The target was methylmalonyl-CoA epimerase from the Terrabacteria group.

Target sequence: MASILRVDHIAVAVPSIAEARKQFEGLYGAVYLGQNEIVESQYIVAYFQVGEDIFTLLEGTTPESFVTQHVEKRGQGIQHMGVEVDDLDAFLAQLEDGGARVSNYIVREGVRKEALISPRSAFGIILQPIEWLGEMKTMPHAERIVAAGRMDAG

Starting minibinder: MSLDEEFEDFVEAVEDLEDSRKARSIIRVLRILMDSGASGSLDSEDDLEELKAFLQNPKKARVYRAYKRVKKGDPDDPALRQELRDAFDDLIQ

Co-folded model of the target and the binder:
Amino acid sequence: MASILRVDHIAVAVPSIAEARKQFEGLYGAVYLGQNEIVESQYIVAYFQVGEDIFTLLEGTTPESFVTQHVEKRGQGIQHMGVEVDDLDAFLAQLEDGGARVSNYIVREGVRKEALISPRSAFGIILQPIEWLGEMKTMPHAERIVAAGRMDAG
Amino acid sequence: MSLDEEFEDFVEAVEDLEDSRKARSIIRVLRILMDSGASGSLDSEDDLEELKAFLQNPKKARVYRAYKRVKKGDPDDPALRQELRDAFDDLIQ
Repeated sequence: MASILRVDHIAVAVPSIAEARKQFEGLYGAVYLGQNEIVESQYIVAYFQVGEDIFTLLEGTTPESFVTQHVEKRGQGIQHMGVEVDDLDAFLAQLEDGGARVSNYIVREGVRKEALISPRSAFGIILQPIEWLGEMKTMPHAERIVAAGRMDAG
Repeated sequence: MSLDEEFEDFVEAVEDLEDSRKARSIIRVLRILMDSGASGSLDSEDDLEELKAFLQNPKKARVYRAYKRVKKGDPDDPALRQELRDAFDDLIQ
């Protein structure tokens, strides 16, 4: 039986990373770890250490961006929640047997496997199960999340 | 070759992938794009969610944007069609 090992990260869609950053750093005590522009997907992601956990802030760069559309339709807030699993393929099979809708399956060799679970199957949250691979399995968590984000950057 | 015929070739190429879950994931969205072009509608909540998920991955987003440029522009423009093929080839590697 595959299982969730931990919360991997919480992604929050905002109109402006620059503005939200003032609150994250100035009021929440978050530590900024850097950011990347993901050109093809039309968003910027900023990474923050919040205690022992990782938050990301997402800002759309175009009106067509899925992040921009999230903010327009739902307001700023949680866009998705990443969870680390021990075996992604087994975990997804368990969820599909339970009736969940799985989408956007991606394998990045030596980095991670991941997919998205419909919010209708996950309490209204887009759930992103992730299995870290290779040297990423033992890399410090903040470091591997930033590294994976750089591989998506244009 | 028509855009529809080219998408059928894309589906065949994806069906040859070893990773069946990767193949199913890509084929689902190719079918959404083909169907939206035929009907002009993305009314299904499942299809909208699938497209949103698709756009979060940069290689998949490139395919979508290239497709939209073909549909919005001149579908016979060889540069637009070539970018679509390049995006697709990059996705399935």

All structures and binding effects here, however plausible, were computed rather than measured.

## Step 1: A53→M

Binder A53 sat in helix 3, its contacts unknown because the starting design could not be placed reliably on the target. The A53→M variant gained predicted affinity and became the working design. M53 lay against target S103, L116 and I126, with a backbone hydrogen bond to N104. The longer nonpolar side chain probably anchored the helix on a hydrophobic patch.

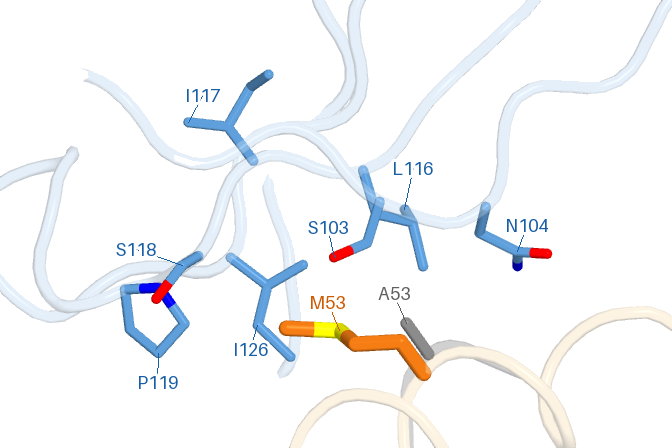
A53→M near target S103, N104, L116 and I126, with the old side chain gray, the new one orange and target residues blue. In every panel, a dashed line is a polar contact in that particular model; the discussion ignores those that don't recur across predictions.

## Step 2: E45→L + F54→Y

In binder helix 3, E45 grazed target R120 and F54 grazed target N104. The binder with E45→L + F54→Y was a much weaker predicted hit than the working design and was dropped. It had no dependable pose. Removing an acid near an arginine may have hurt, but neither change was tested alone.

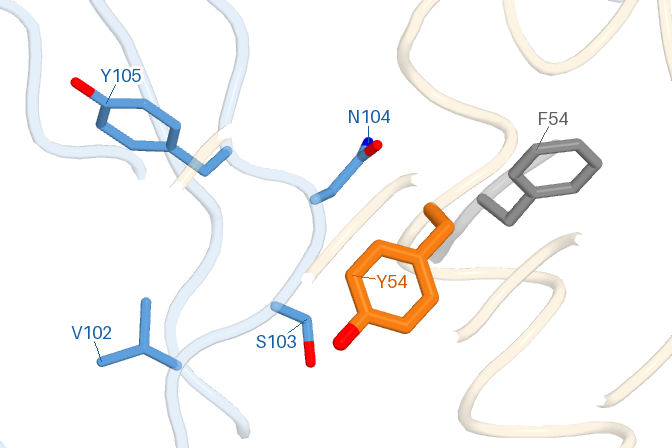
F54→Y, laid onto the earlier design's pose, near target S103 and N104.

## Step 3: E50→D

Binder E50, in helix 3, formed a salt bridge with target R101 and a hydrogen bond to S103. In the E50→D variant, modelled binding was far stronger, and the change was kept. D50 retained the bridge but not the hydrogen bond, and binder R28 lost its hydrogen bond to the target V102 backbone. The shorter acid may have fitted better beside R101, though the contacts did not explain so large a gain.

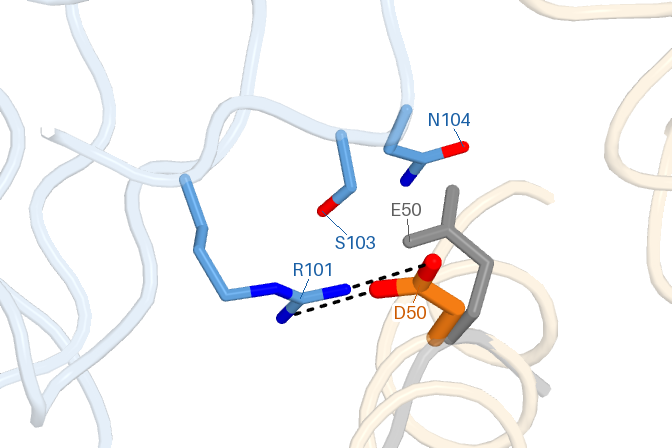
E50→D beside target R101 and S103.

## Step 4: E49→A

From binder helix 3, E49 made salt bridges to target R101 and R120, and both touched and hydrogen-bonded to S118. Against the working design, E49→A was predicted to make a far poorer binder and was discarded. The complex could no longer be modelled with confidence, suggesting that this carboxylate helped fix the binder in place.

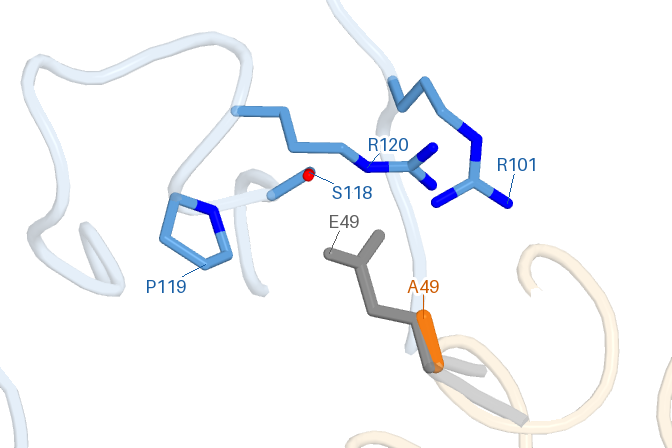
E49→A, overlaid on the earlier design's pose, near target R101, S118 and R120.

## Step 5: R21→L + E49→D

Binder R21, in helix 2, rested on target L92 and Y105 and formed a salt bridge with E96. Binder E49 engaged target R101, S118 and R120. R21→L + E49→D was expected to lower affinity sharply and was not kept. No reliable pose emerged. Leucine cannot form a salt bridge and aspartate has less reach than glutamate, so either change could have contributed.

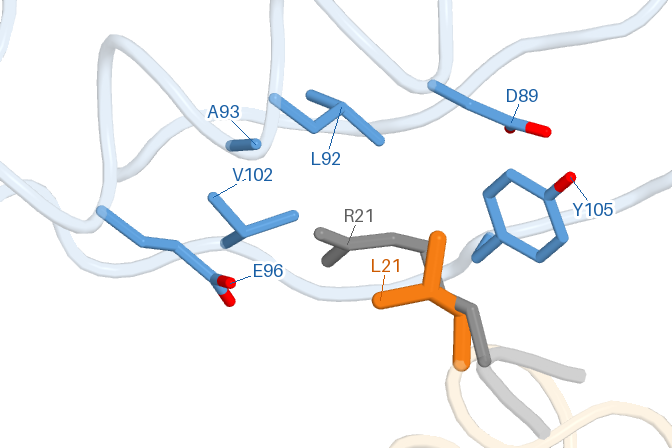
R21→L near target L92, E96 and Y105.

## Step 6: R21→A

This step changed only binder R21, the partner of target L92, E96 and Y105. The R21→A variant showed a large loss of predicted affinity and was set aside. Its placement was uncertain. Arginine probably served two purposes here, offering a long stem for packing and a charged tip for E96.

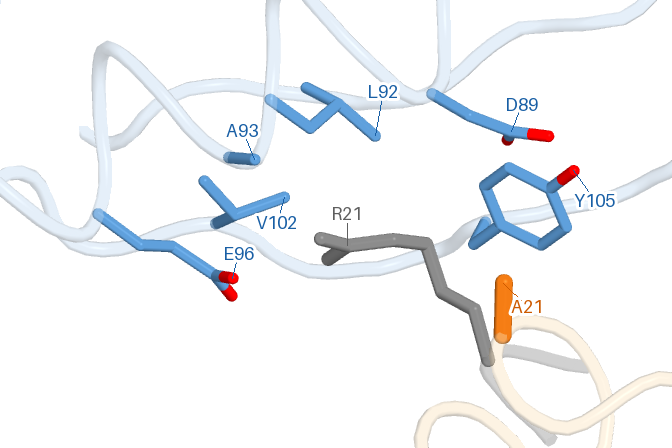
R21→A with target L92, E96 and Y105.

## Step 7: R28→H + R62→M

Binder R28, in helix 2, sat near the like charge of target R101, while binder R62, in helix 4, leaned on target E40. With R28→H + R62→M, the binder was a far weaker predicted hit, so the working design stood.

H28 made no persistent contact, and M62 still touched E40. Binder R65 gained a hydrogen bond to the E40 backbone, but binder E45 lost its packing and salt bridge with target R120, and binder M53 left target S103. Losing positive charge near E40 may have outweighed any relief of repulsion, although the changes were not separated.

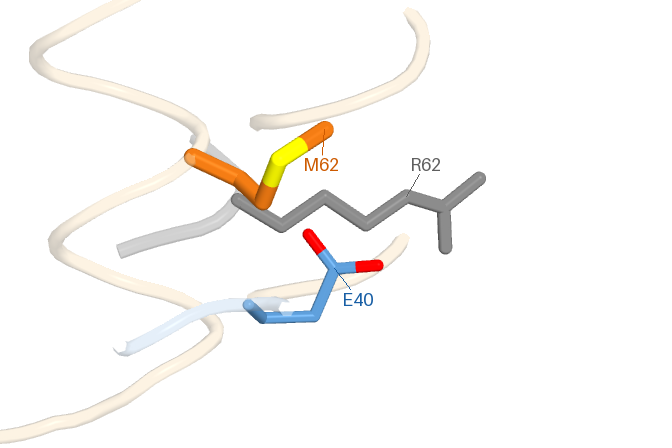
R62→M beside target E40.

## Step 8: R62→A

Binder R62, which lay against target E40, was changed alone. In the R62→A variant, computed binding was weaker than in the working design, and the change was dropped. A62 still touched E40, while binder E45 stopped packing against target R120. Arginine's charge may have attracted E40 even without a direct salt bridge.

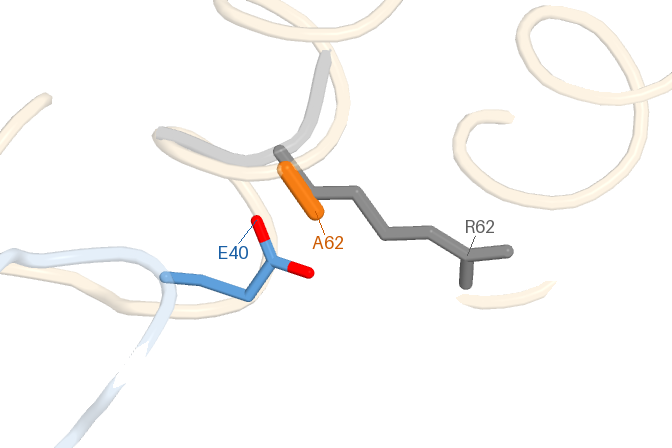
R62→A next to target E40.

## Step 9: R21→K + F54→H

Binder R21 engaged target L92, E96 and Y105, whereas binder F54 only brushed target N104. R21→K + F54→H was predicted to leave a much poorer binder than the working design and was rejected. No trustworthy pose remained. Lysine may have lacked the shape needed at position 21 despite its positive charge, but H54 could also have been responsible.

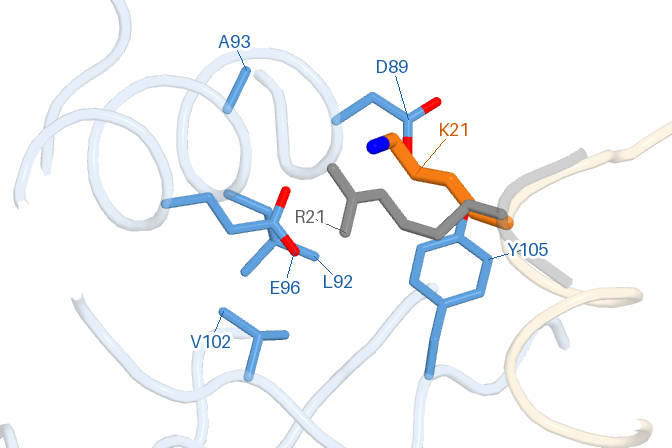
R21→K near target L92, E96 and Y105.

## Step 10: K22→V + Q56→M

Binder K22, in helix 2, touched target Y105. Binder Q56, in helix 3, packed against target F66 and L116, hydrogen-bonded to Q79, and made a backbone hydrogen bond to S41. K22→V + Q56→M was expected to raise affinity, and both changes entered the working design.

V22 contacted target Y105 and V107. M56 gave up the hydrogen bonds and nestled against target F66, H80 and L116, while binder M53 lost contact with target S103. Nonpolar side chains plausibly suited these largely hydrophobic surfaces, but neither change could be credited alone.

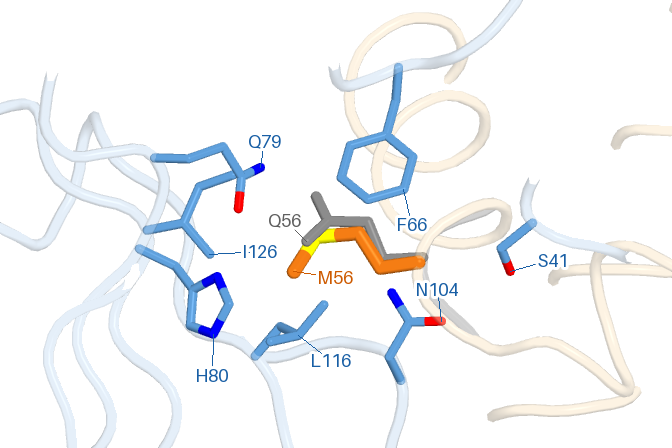
Q56→M among target F66, Q79, H80 and L116.

## Step 11: E49→W + M56→T

Binder E49 held target R101, S118 and R120, and binder M56 lay on target F66, H80 and L116. The E49→W + M56→T variant lost predicted affinity and was not carried forward.

W49 hydrogen-bonded to target S103 and covered S118, P119 and I126. T56 touched target F66, with a hydrogen bond to N104 and a backbone one to S41. Binder D50 and M53 picked up contacts with target S103, but binder D46 lost its salt bridge to target R120. The new contacts apparently did not repay the lost charge pairing and methionine packing.

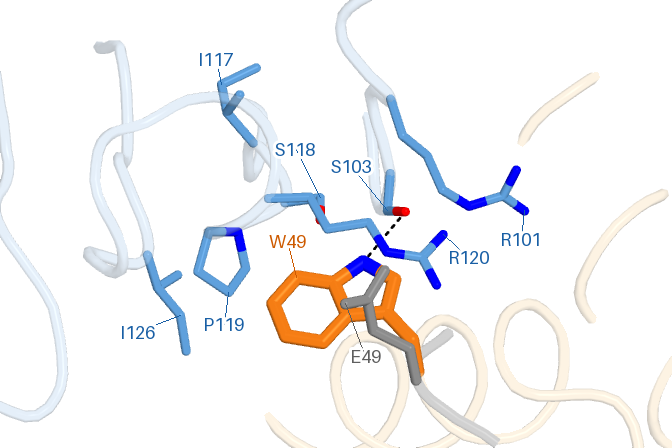
E49→W among target R101, S118, P119 and R120.

## Step 12: E49→D

Binder E49, which bridged target R101 and R120 and hydrogen-bonded to S118, was shortened by one carbon. The binder with E49→D was a weaker predicted hit, and glutamate stayed. D49 touched only target P119. Binder K52 met target F66 and moved away from the like charge of target K73, while binder V22 left target V107. Negative charge seemed insufficient without the length to reach the arginines.

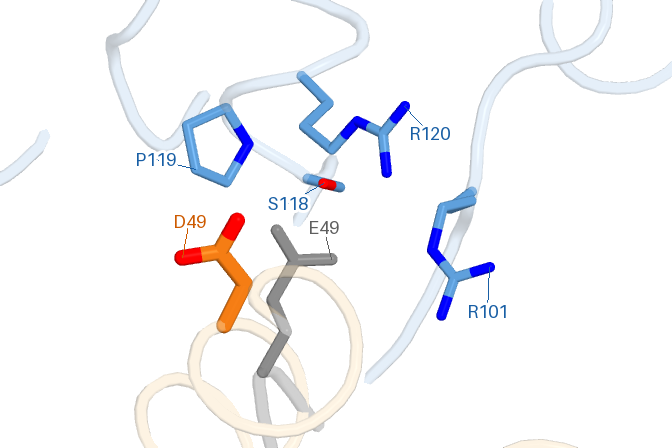
E49→D near target R101, P119 and R120.

## Step 13: K60→L

Binder K60, in helix 4, donated a hydrogen bond to target N104. In the K60→L variant, modelled binding was weaker, so lysine was retained. L60 scarcely reached N104. Binder F54 and M56 gained packing with target N104 and Q79 respectively, and binder V22 lost target V107. The likely cost was replacing a hydrogen-bond donor with hydrocarbon beside a polar residue.

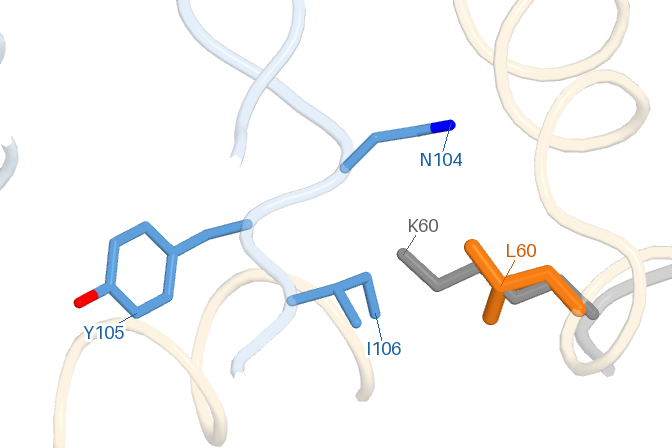
K60→L beside target N104 and I106.

## Step 14: R62→N

Binder R62 still rested against target E40. Compared with the working design, R62→N was predicted to give a far poorer binder and was discarded. N62 kept that contact, and no others shifted. Lost positive charge was again a possible cause, but the contacts did not account for the size of the drop.

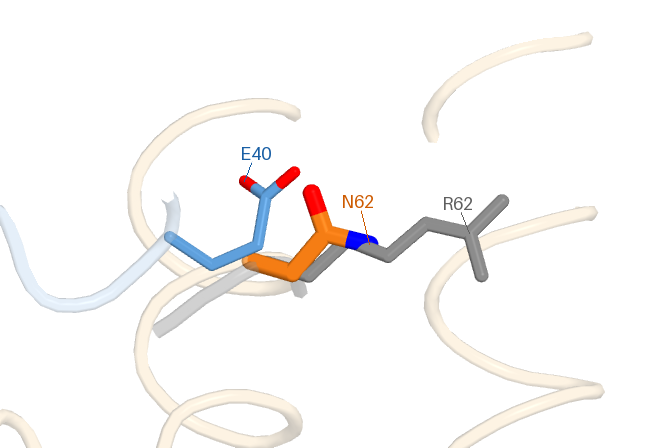
R62→N alongside target E40.

## Step 15: R31→E + N57→Y

Binder R31, in helix 2, had no lasting target contact, and N57, in the loop between binder helices 3 and 4, touched target I106. R31→E + N57→Y was expected to raise affinity, and the pair was carried forward.

E31 likewise had no steady partner. Y57 spread across target N104, I106, E114 and L116 and hydrogen-bonded to E114. Binder S25 and E49 gained packing with target N104 and P119 respectively, while binder V22 lost target V107. Tyrosine's ring and hydroxyl plausibly suited this mixed surface, though a contribution from E31 could not be excluded.

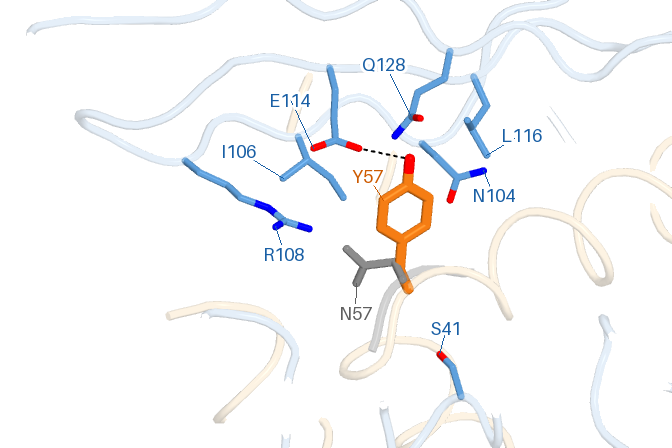
N57→Y among target N104, I106, E114 and L116.

## Step 16: M56→G + K60→E

Binder M56 packed against target F66, H80 and L116, and binder K60 hydrogen-bonded to target N104. The M56→G + K60→E variant suffered a large loss of predicted affinity and was dropped. It could not be positioned reliably. Glycine removed the packing side chain and may have loosened the helix, while glutamate removed a donor; their shares were unresolved.

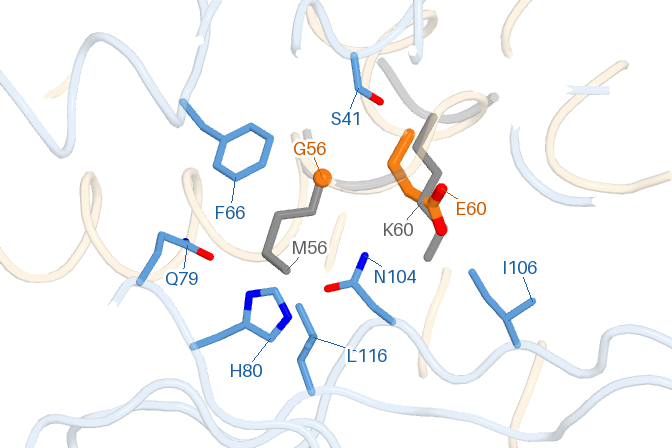
M56→G + K60→E near target F66, H80, N104 and L116.

## Step 17: D50→E + R62→K

Binder D50 formed a salt bridge with target R101, and binder R62 touched target E40. With D50→E + R62→K, the binder was a weaker predicted hit, leaving the working design unchanged.

E50 kept the bridge and touched target S103, and K62 stayed on E40. Binder R65 gained a hydrogen bond to the E40 backbone, while binder A61 left target S41. Undoing step 3 probably contributed, so the effect of lysine remained unclear.

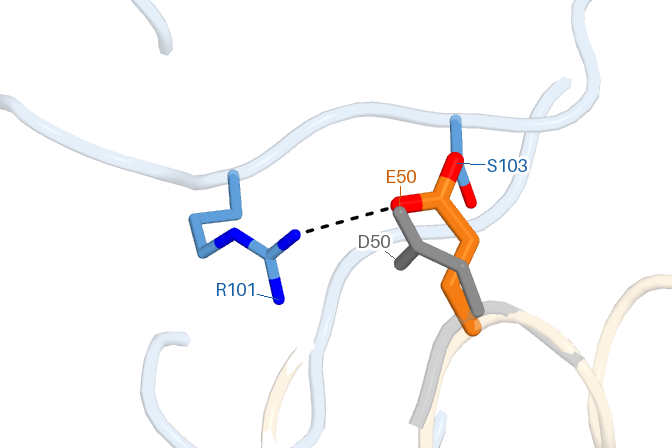
D50→E with target R101 and S103.

## Step 18: D46→N + L55→S

In binder helix 3, D46 packed against target R101 and formed salt bridges with R101 and R120. Binder L55, in the same helix, made a backbone hydrogen bond to target S41. In the D46→N + L55→S variant, computed binding was weaker, and neither change was kept.

N46 still touched R101, but its bridges became hydrogen bonds. S55 kept the backbone bond and touched target F66, while binder M53 lost target S118. A neutral amide probably held the arginines less firmly, though that change was not isolated.

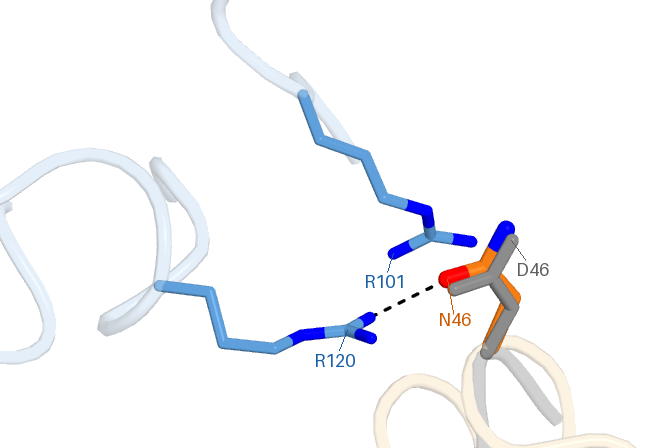
D46→N beside target R101 and R120.

## The final design

The best design came from step 15 and was predicted to bind far better than the start, with a confidently modelled interface. It carried K22→V + R31→E + E50→D + A53→M + Q56→M + N57→Y.

Final sequence: MSLDEEFEDFVEAVEDLEDSRVARSIIRVLEILMDSGASGSLDSEDDLEDLKMFLMYPKKARVYRAYKRVKKGDPDDPALRQELRDAFDDLIQ

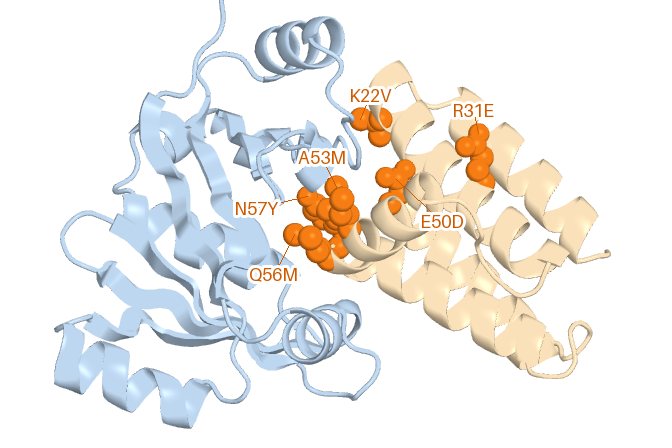
The whole final complex, with the target pale blue, the binder pale orange and side chains that differ from the start as orange spheres.

## What the target wanted

The predictions favored acids at binder positions 45, 46, 49 and 50, facing the target's R101 and R120 patch. Length mattered alongside charge, with glutamate preferred at 49 and aspartate at 50.

They also favored substantial hydrophobic side chains around target L116: binder M53 toward I126, M56 toward F66 and H80, and Y57 toward I106, its hydroxyl meeting target E114. Of these, only M53 was tested alone. On the flanks, the preferred binder residues were R21 against target L92, E96 and Y105, K60 donating to target N104, and R62 beside target E40.

The predictions argued against neutralizing the acidic cluster, shrinking M56, or stripping the flanking positive charges. Extra contacts were no guarantee of a predicted gain, particularly when they came at the expense of salt bridges.